Engineer: An isoleucine with a tyrosine right after it, where a helix gives way to a loop: that is the feature that catches the eye on this target, a Cyclic-phosphate processing Receiver domain-containing protein from Flavobacteriaceae. What are we putting against it?

Analyst: A nanobody. Structures and binding verdicts alike are computed here, not measured.
Target sequence: MKKLFLDDVRTIDMIYDKSMESEFDIVRTFDEFVAYINKNGLPNYISFDNDLGLGEDGKIAPDGLAAAKWLVYESGLDLKDLEFYVHSANPVAAEQIKGLLTNYIKHLKATE
Starting nanobody, the first parent sequence: QVQLQESGGGLVQAGGSLRLSCAASGRTLSDYTIGWFRQAPGKEREFVATVDWSSGITVYADFVKGRFTLSRDNAKNMVYLQMNSLKPEDTAVYYCGAISASSISLKSSSADYWGQGTQVTVSS
Numbering runs sequentially along each chain. The isoleucine is the target's I15. In the starting model, the binder's CDR3 lies along I15, Y16 and D17, while CDR2 reaches the target's strand at E83, F84 and Y85 and the nearby K98.

Engineer: Start in CDR2 with V59->L, one aliphatic side chain for a slightly longer one. What happens?

Analyst: The design outperforms the parent sequence in silico, so L59 is carried forward. V59 packs against the target's Y45 and Y85; L59 gives up Y85 but reaches K3, Y16, M20 and Y45. The larger hydrophobic side chain probably fills this pocket better. Nearby, T58 gains a backbone H-bond to the target's E83.

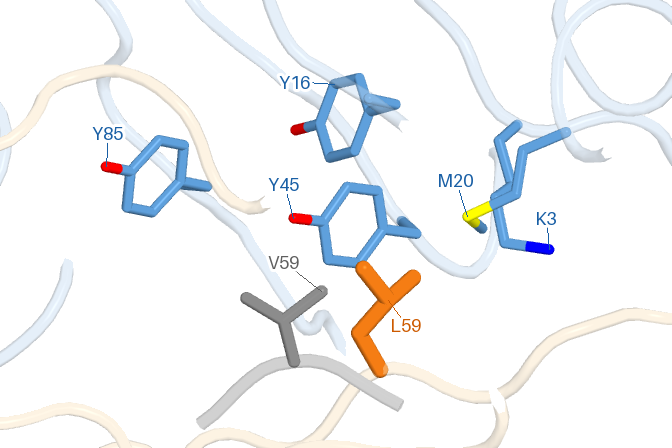
V59->L, with the old side chain in gray, the new one in orange and the target's K3, Y16, M20, Y45 and Y85 in blue. The close-ups each come from a single predicted structure, whose polar contacts are dashed; some don't hold up in repeat predictions, and the text doesn't count them.

Engineer: Now two swaps together in CDR3, L106->F and S108->Y. Both bring in an aromatic ring. Does the loop take them?

Analyst: Predicted binding is sharply reduced, and the parent sequence stays. L106 packs on the target's Y16 and Y85 and pairs backbone to backbone with I15; S108 makes a backbone H-bond to D17. With both rings in place, the model no longer settles on a trustworthy arrangement. Bulk is a likely problem, but this design can't say which swap does the harm.

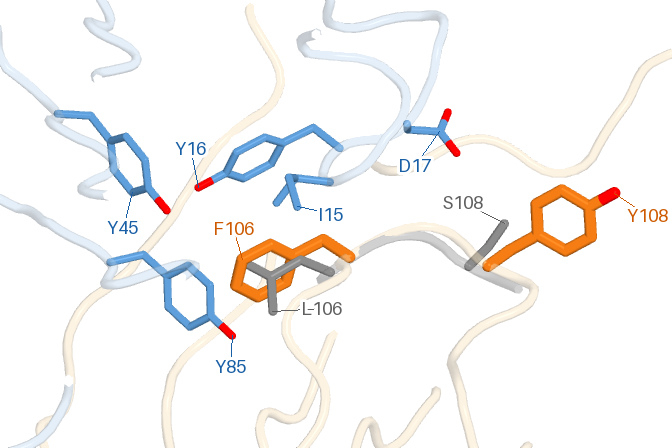
L106->F and S108->Y, shown with the target's I15, Y16, D17, Y45 and Y85.

Engineer: Next to it, S105->L trades a small polar side chain for a greasy one. Better or worse?

Analyst: Neither: predicted binding is unchanged, and S105 stays. Its side chain H-bonds to the backbone of the target's I15 and also touches that residue. L105 loses the H-bond but still packs on I15. Hydrophobic contact may be making up for the lost polar one.

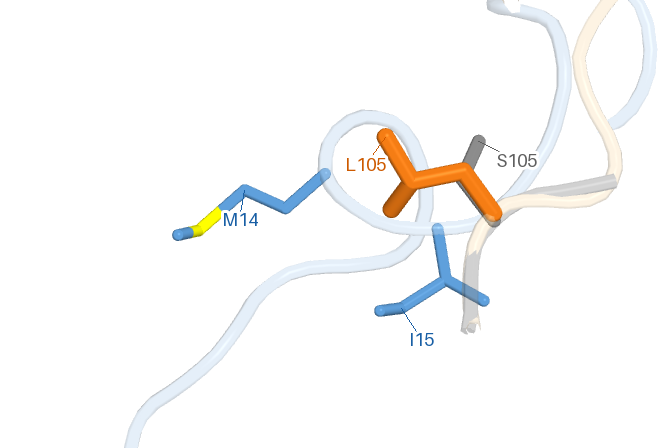
S105->L, shown with the target's M14 and I15.

Engineer: I104->T goes the other way, from greasy to partly polar. What does that do?

Analyst: It performs on a par with the parent sequence in silico, so I104 is kept. I104 packs on the target's I15, H87 and A89, and its backbone H-bonds to Y85. T104 holds on to H87 and A89 only. Elsewhere, T58 picks up an H-bond to E83, which may offset part of the loss.

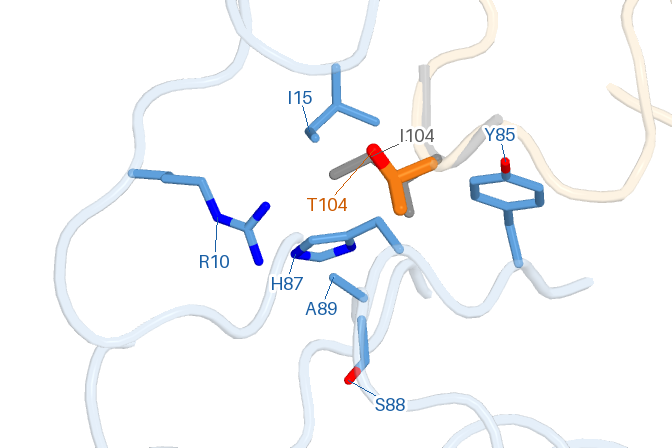
I104->T, shown with the target's R10, I15, Y85, H87, S88 and A89.

Engineer: Back to CDR2. I57->S removes a good deal of hydrophobic surface. How does it fare?

Analyst: Predicted binding is improved, and S57 joins L59 in the parent sequence. I57 packs on the target's E83 and F84. S57 still touches F84, and its side chain now H-bonds to that residue's backbone. A small polar group seems to suit this exposed strand. The gain comes despite losses in CDR3, where K107 leaves I15 and S108 drops its backbone H-bond to D17.

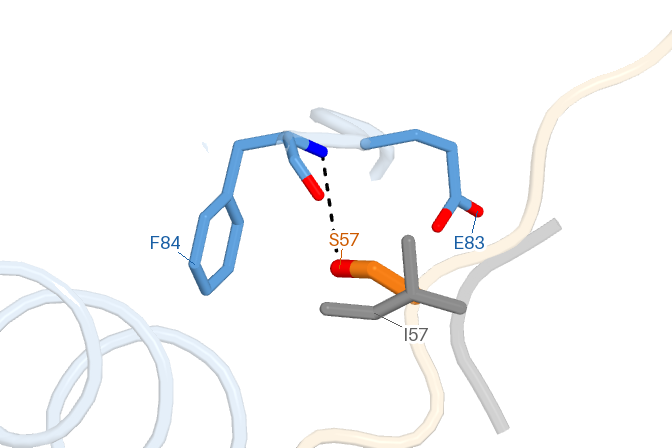
I57->S, shown with the target's E83 and F84.

Engineer: Two swaps at once again: T58->R in CDR2, which adds a positive charge, and K107->M in CDR3, which removes one. Where does that land?

Analyst: It badly underperforms in silico, and neither swap is kept. In the parent sequence, T58 offers a backbone H-bond to the target's E83, while K107's side chain H-bonds to the backbone of D13 and packs on Y16 and D17. Methionine can't make that H-bond, a plausible cause, but the modelled complex is too uncertain to read contacts from, and the two swaps aren't separated.

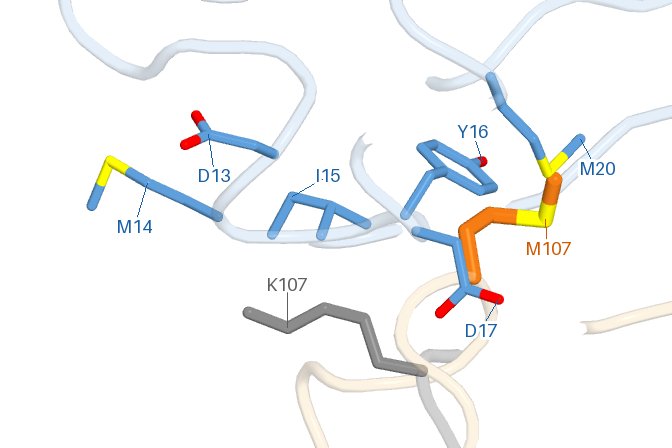
K107->M laid onto the earlier design's pose, shown with the target's D13, M14, I15, Y16, D17 and M20.

Engineer: Then take position 107 alone, with K107->R. The positive charge stays. Is that enough?

Analyst: No. Predicted binding again falls sharply, and K107 remains. The model gives no dependable placement for R107, so there are no new contacts to compare. Since arginine is also positively charged, charge alone evidently doesn't account for lysine's role; its size and shape probably matter too.

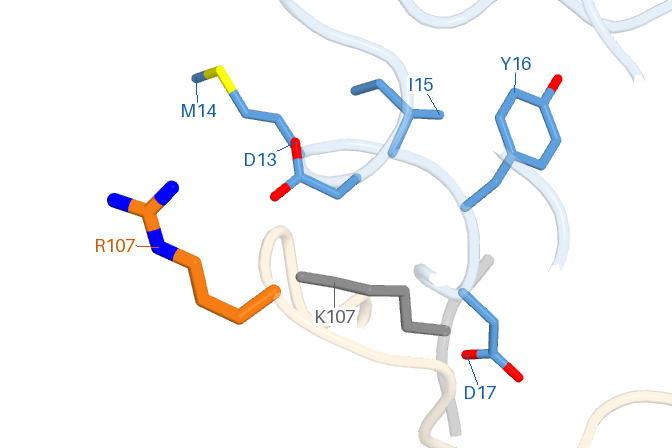
K107->R laid onto the earlier design's pose, shown with the target's D13, M14, I15, Y16 and D17.

Engineer: Next, a pair of serine-to-threonine swaps, S55->T in CDR2 and S105->T in CDR3. Each adds just a methyl group. Does it register?

Analyst: It does: the design outperforms the parent sequence in silico, and both threonines are carried forward. S55 touches only the target's K98, whereas T55 packs on F84 as well. T105 keeps its contact with I15 but loses the side-chain H-bond to that residue's backbone. K107 regains I15, and S108 H-bonds to D17 through both backbone and side chain. The added contact at F84 may help, but the credit can't be divided between the two swaps.

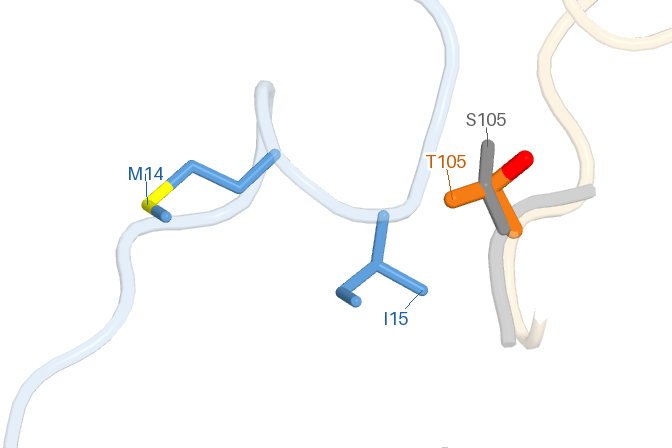
S105->T, shown with the target's M14 and I15.

Engineer: T58->K puts a positive charge close to the target's acidic E83. Does the attraction pay?

Analyst: Predicted binding is unchanged, so T58 stays. Both residues make the same backbone H-bond to E83, and the model shows no salt bridge from K58. That shared contact fits the flat result.

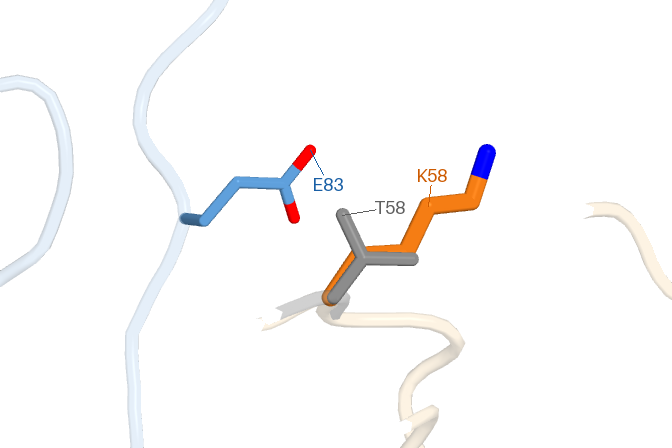
T58->K, shown with the target's E83.

Engineer: Two more in CDR2, together: D52->W, an acid for a large aromatic, and S57->K, a small polar residue for a long charged one. What is the verdict?

Analyst: Predicted binding is greatly reduced, and both swaps are dropped. On paper there are gains: D52 makes only slight contact with the target's Y85, while W52 packs on it, and K57 forms a salt bridge with E83. But S57's H-bond to the backbone of F84 goes, T55 loses F84 and K98, and T58 loses its backbone H-bond to E83. The new bulk probably displaces the rest of CDR2, though the swaps can't be judged apart.

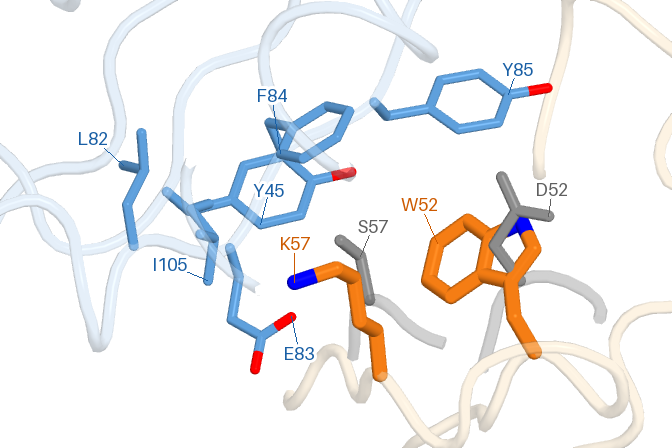
S57->K and D52->W, shown with the target's Y45, L82, E83, F84, Y85 and I105.

Engineer: Position 58 once more, this time T58->I, fully hydrophobic. Any effect?

Analyst: This one outperforms the parent sequence in silico, and I58 is carried forward. The backbone H-bond to the target's E83 is the same before and after. The only recorded gain is elsewhere, where I104 now packs on S88. Those contacts hardly explain the improvement.

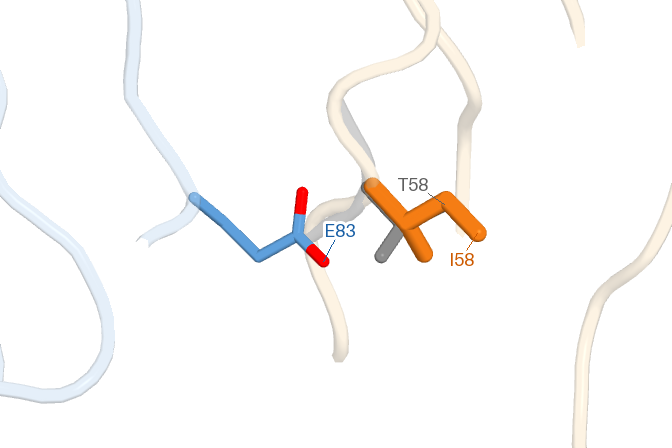
T58->I, shown with the target's E83.

Engineer: T55->D places an acid beside the target's K98. Does a salt bridge help?

Analyst: The salt bridge forms, yet the design underperforms in silico, and T55 stays. D52 also pairs with K98, and S54 H-bonds to it. In exchange, position 55 loses its packing on F84, and S57 loses its H-bond to the F84 backbone. The contacts at F84 may be worth more than the extra charge pairing.

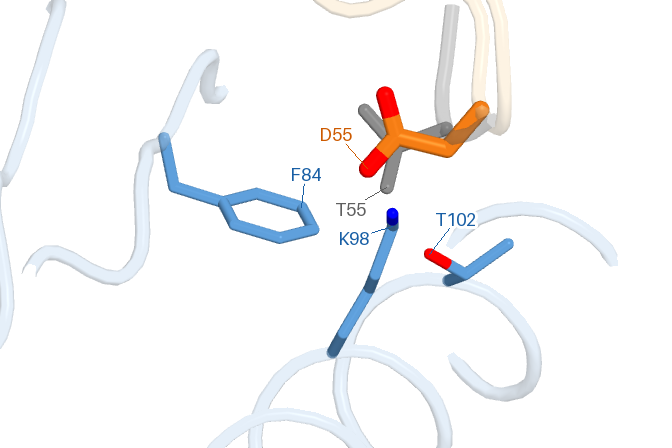
T55->D, shown with the target's F84, K98 and T102.

Engineer: In CDR3, L106->M swaps one hydrophobic side chain for another of similar size, but more flexible. What changes?

Analyst: Very little; predicted binding is unchanged and L106 is kept. M106 keeps the backbone pairing with the target's I15 and the packing on Y16 and Y85. T105 gains a backbone H-bond to Y85, with no visible benefit. Similar size and greasiness probably explain the tie.

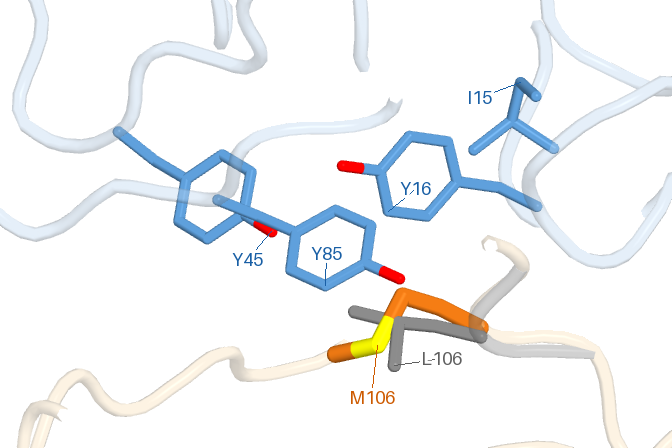
L106->M, shown with the target's I15, Y16, Y45 and Y85.

Engineer: Now L59->N and L106->S together, polar side chains in place of two leucines. Does the interface tolerate that?

Analyst: It does not: predicted binding drops steeply, and both leucines stay. L59 packs on the target's K3, Y16, M20 and Y45, and L106 on Y16 and Y85. With both replaced, no reliable pose emerges. Losing hydrophobic contact is the likely reason, though the shares of the two swaps are unknown.

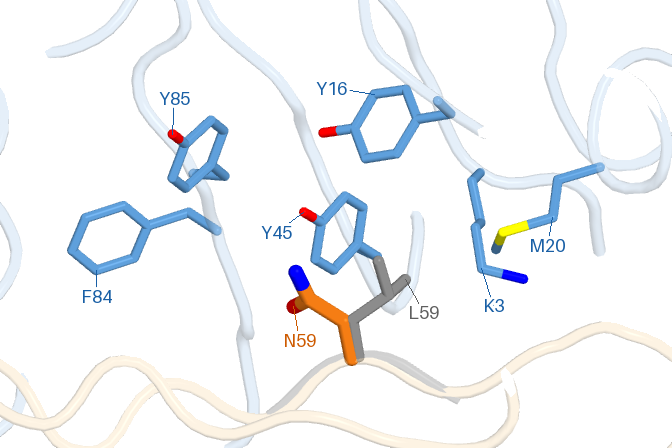
L59->N laid onto the earlier design's pose, shown with the target's K3, Y16, M20, Y45, F84 and Y85.

Engineer: L106->A, on its own, stays hydrophobic but shrinks the side chain. Is that milder?

Analyst: No, it also falls far behind the parent sequence in silico, and L106 remains. The model can't place A106 with confidence. Alanine is probably too small to replace leucine's packing on the target's Y16 and Y85.

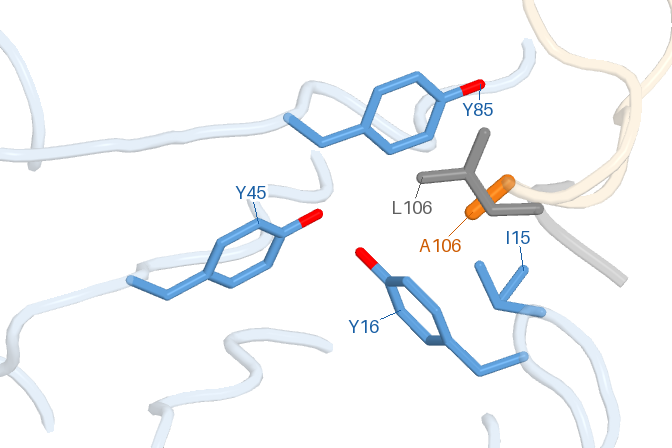
L106->A, shown with the target's I15, Y16, Y45 and Y85.

Engineer: I58->V in CDR2 trims a single carbon. Does so small a cut matter?

Analyst: Yes, predicted binding is reduced, and I58 stays. V58 keeps the backbone H-bond to the target's E83 and even packs on that residue, so the contacts don't explain the loss.

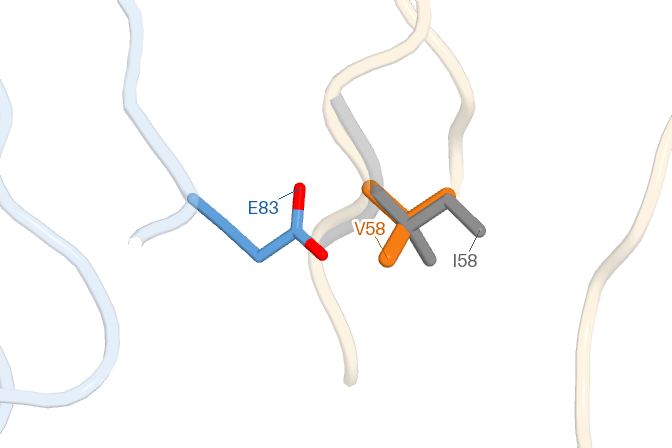
I58->V, shown with the target's E83.

Engineer: And L59->I, which keeps the size but moves the branch?

Analyst: Predicted binding holds level, and L59 is retained. I59 packs on the same four target residues, K3, Y16, M20 and Y45, which fits the result.

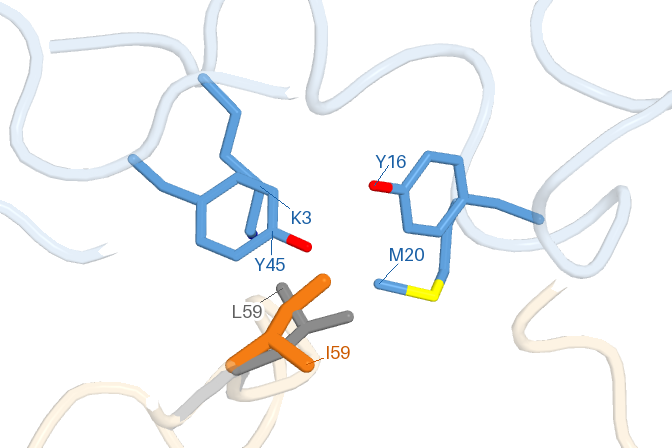
L59->I, shown with the target's K3, Y16, M20 and Y45.

Engineer: Which design finishes on top?

Analyst: The one carrying S55->T, I57->S, T58->I, V59->L and S105->T. It far outperforms the starting nanobody in silico.
Final sequence: QVQLQESGGGLVQAGGSLRLSCAASGRTLSDYTIGWFRQAPGKEREFVATVDWSTGSILYADFVKGRFTLSRDNAKNMVYLQMNSLKPEDTAVYYCGAISASSITLKSSSADYWGQGTQVTVSS

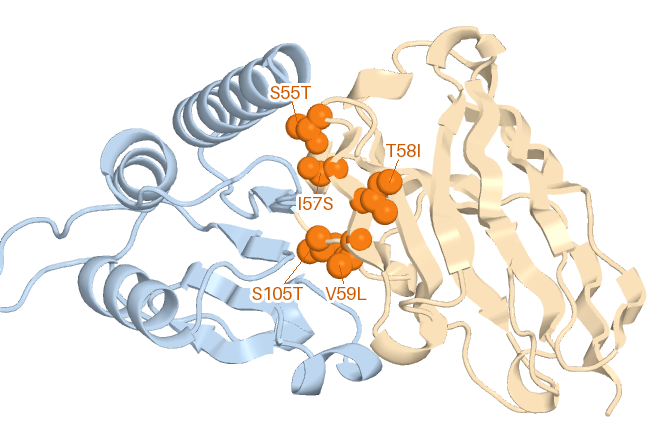
The whole final complex, with the target in pale blue, the binder in pale orange and the side chains that differ from the start as orange spheres.

Engineer: So what does this target want from a binder?

Analyst: The predictions favor a medium-sized hydrophobic residue at 106, against the target's Y16 and Y85: leucine or methionine serves, alanine fails. Position 59 wants an aliphatic side chain over K3, Y16, M20 and Y45, with leucine and isoleucine level and both ahead of, or at least not behind, what valine offered. Keep lysine at 107, where even arginine fails.

Along the strand, serine at 57 suits the F84 backbone, and threonine at 55 is favored over aspartate. Isoleucine is the best residue tried at 58, for reasons the contacts don't show. Positions 104 and 105 are more forgiving. Avoid trading the F84 contacts for salt bridges to E83 or K98, and be wary of large aromatics at 106 and 108 or at 52, though those were tried only in combination. F47, Y60 and D62 also touch the target in the final model, but no swap tests them.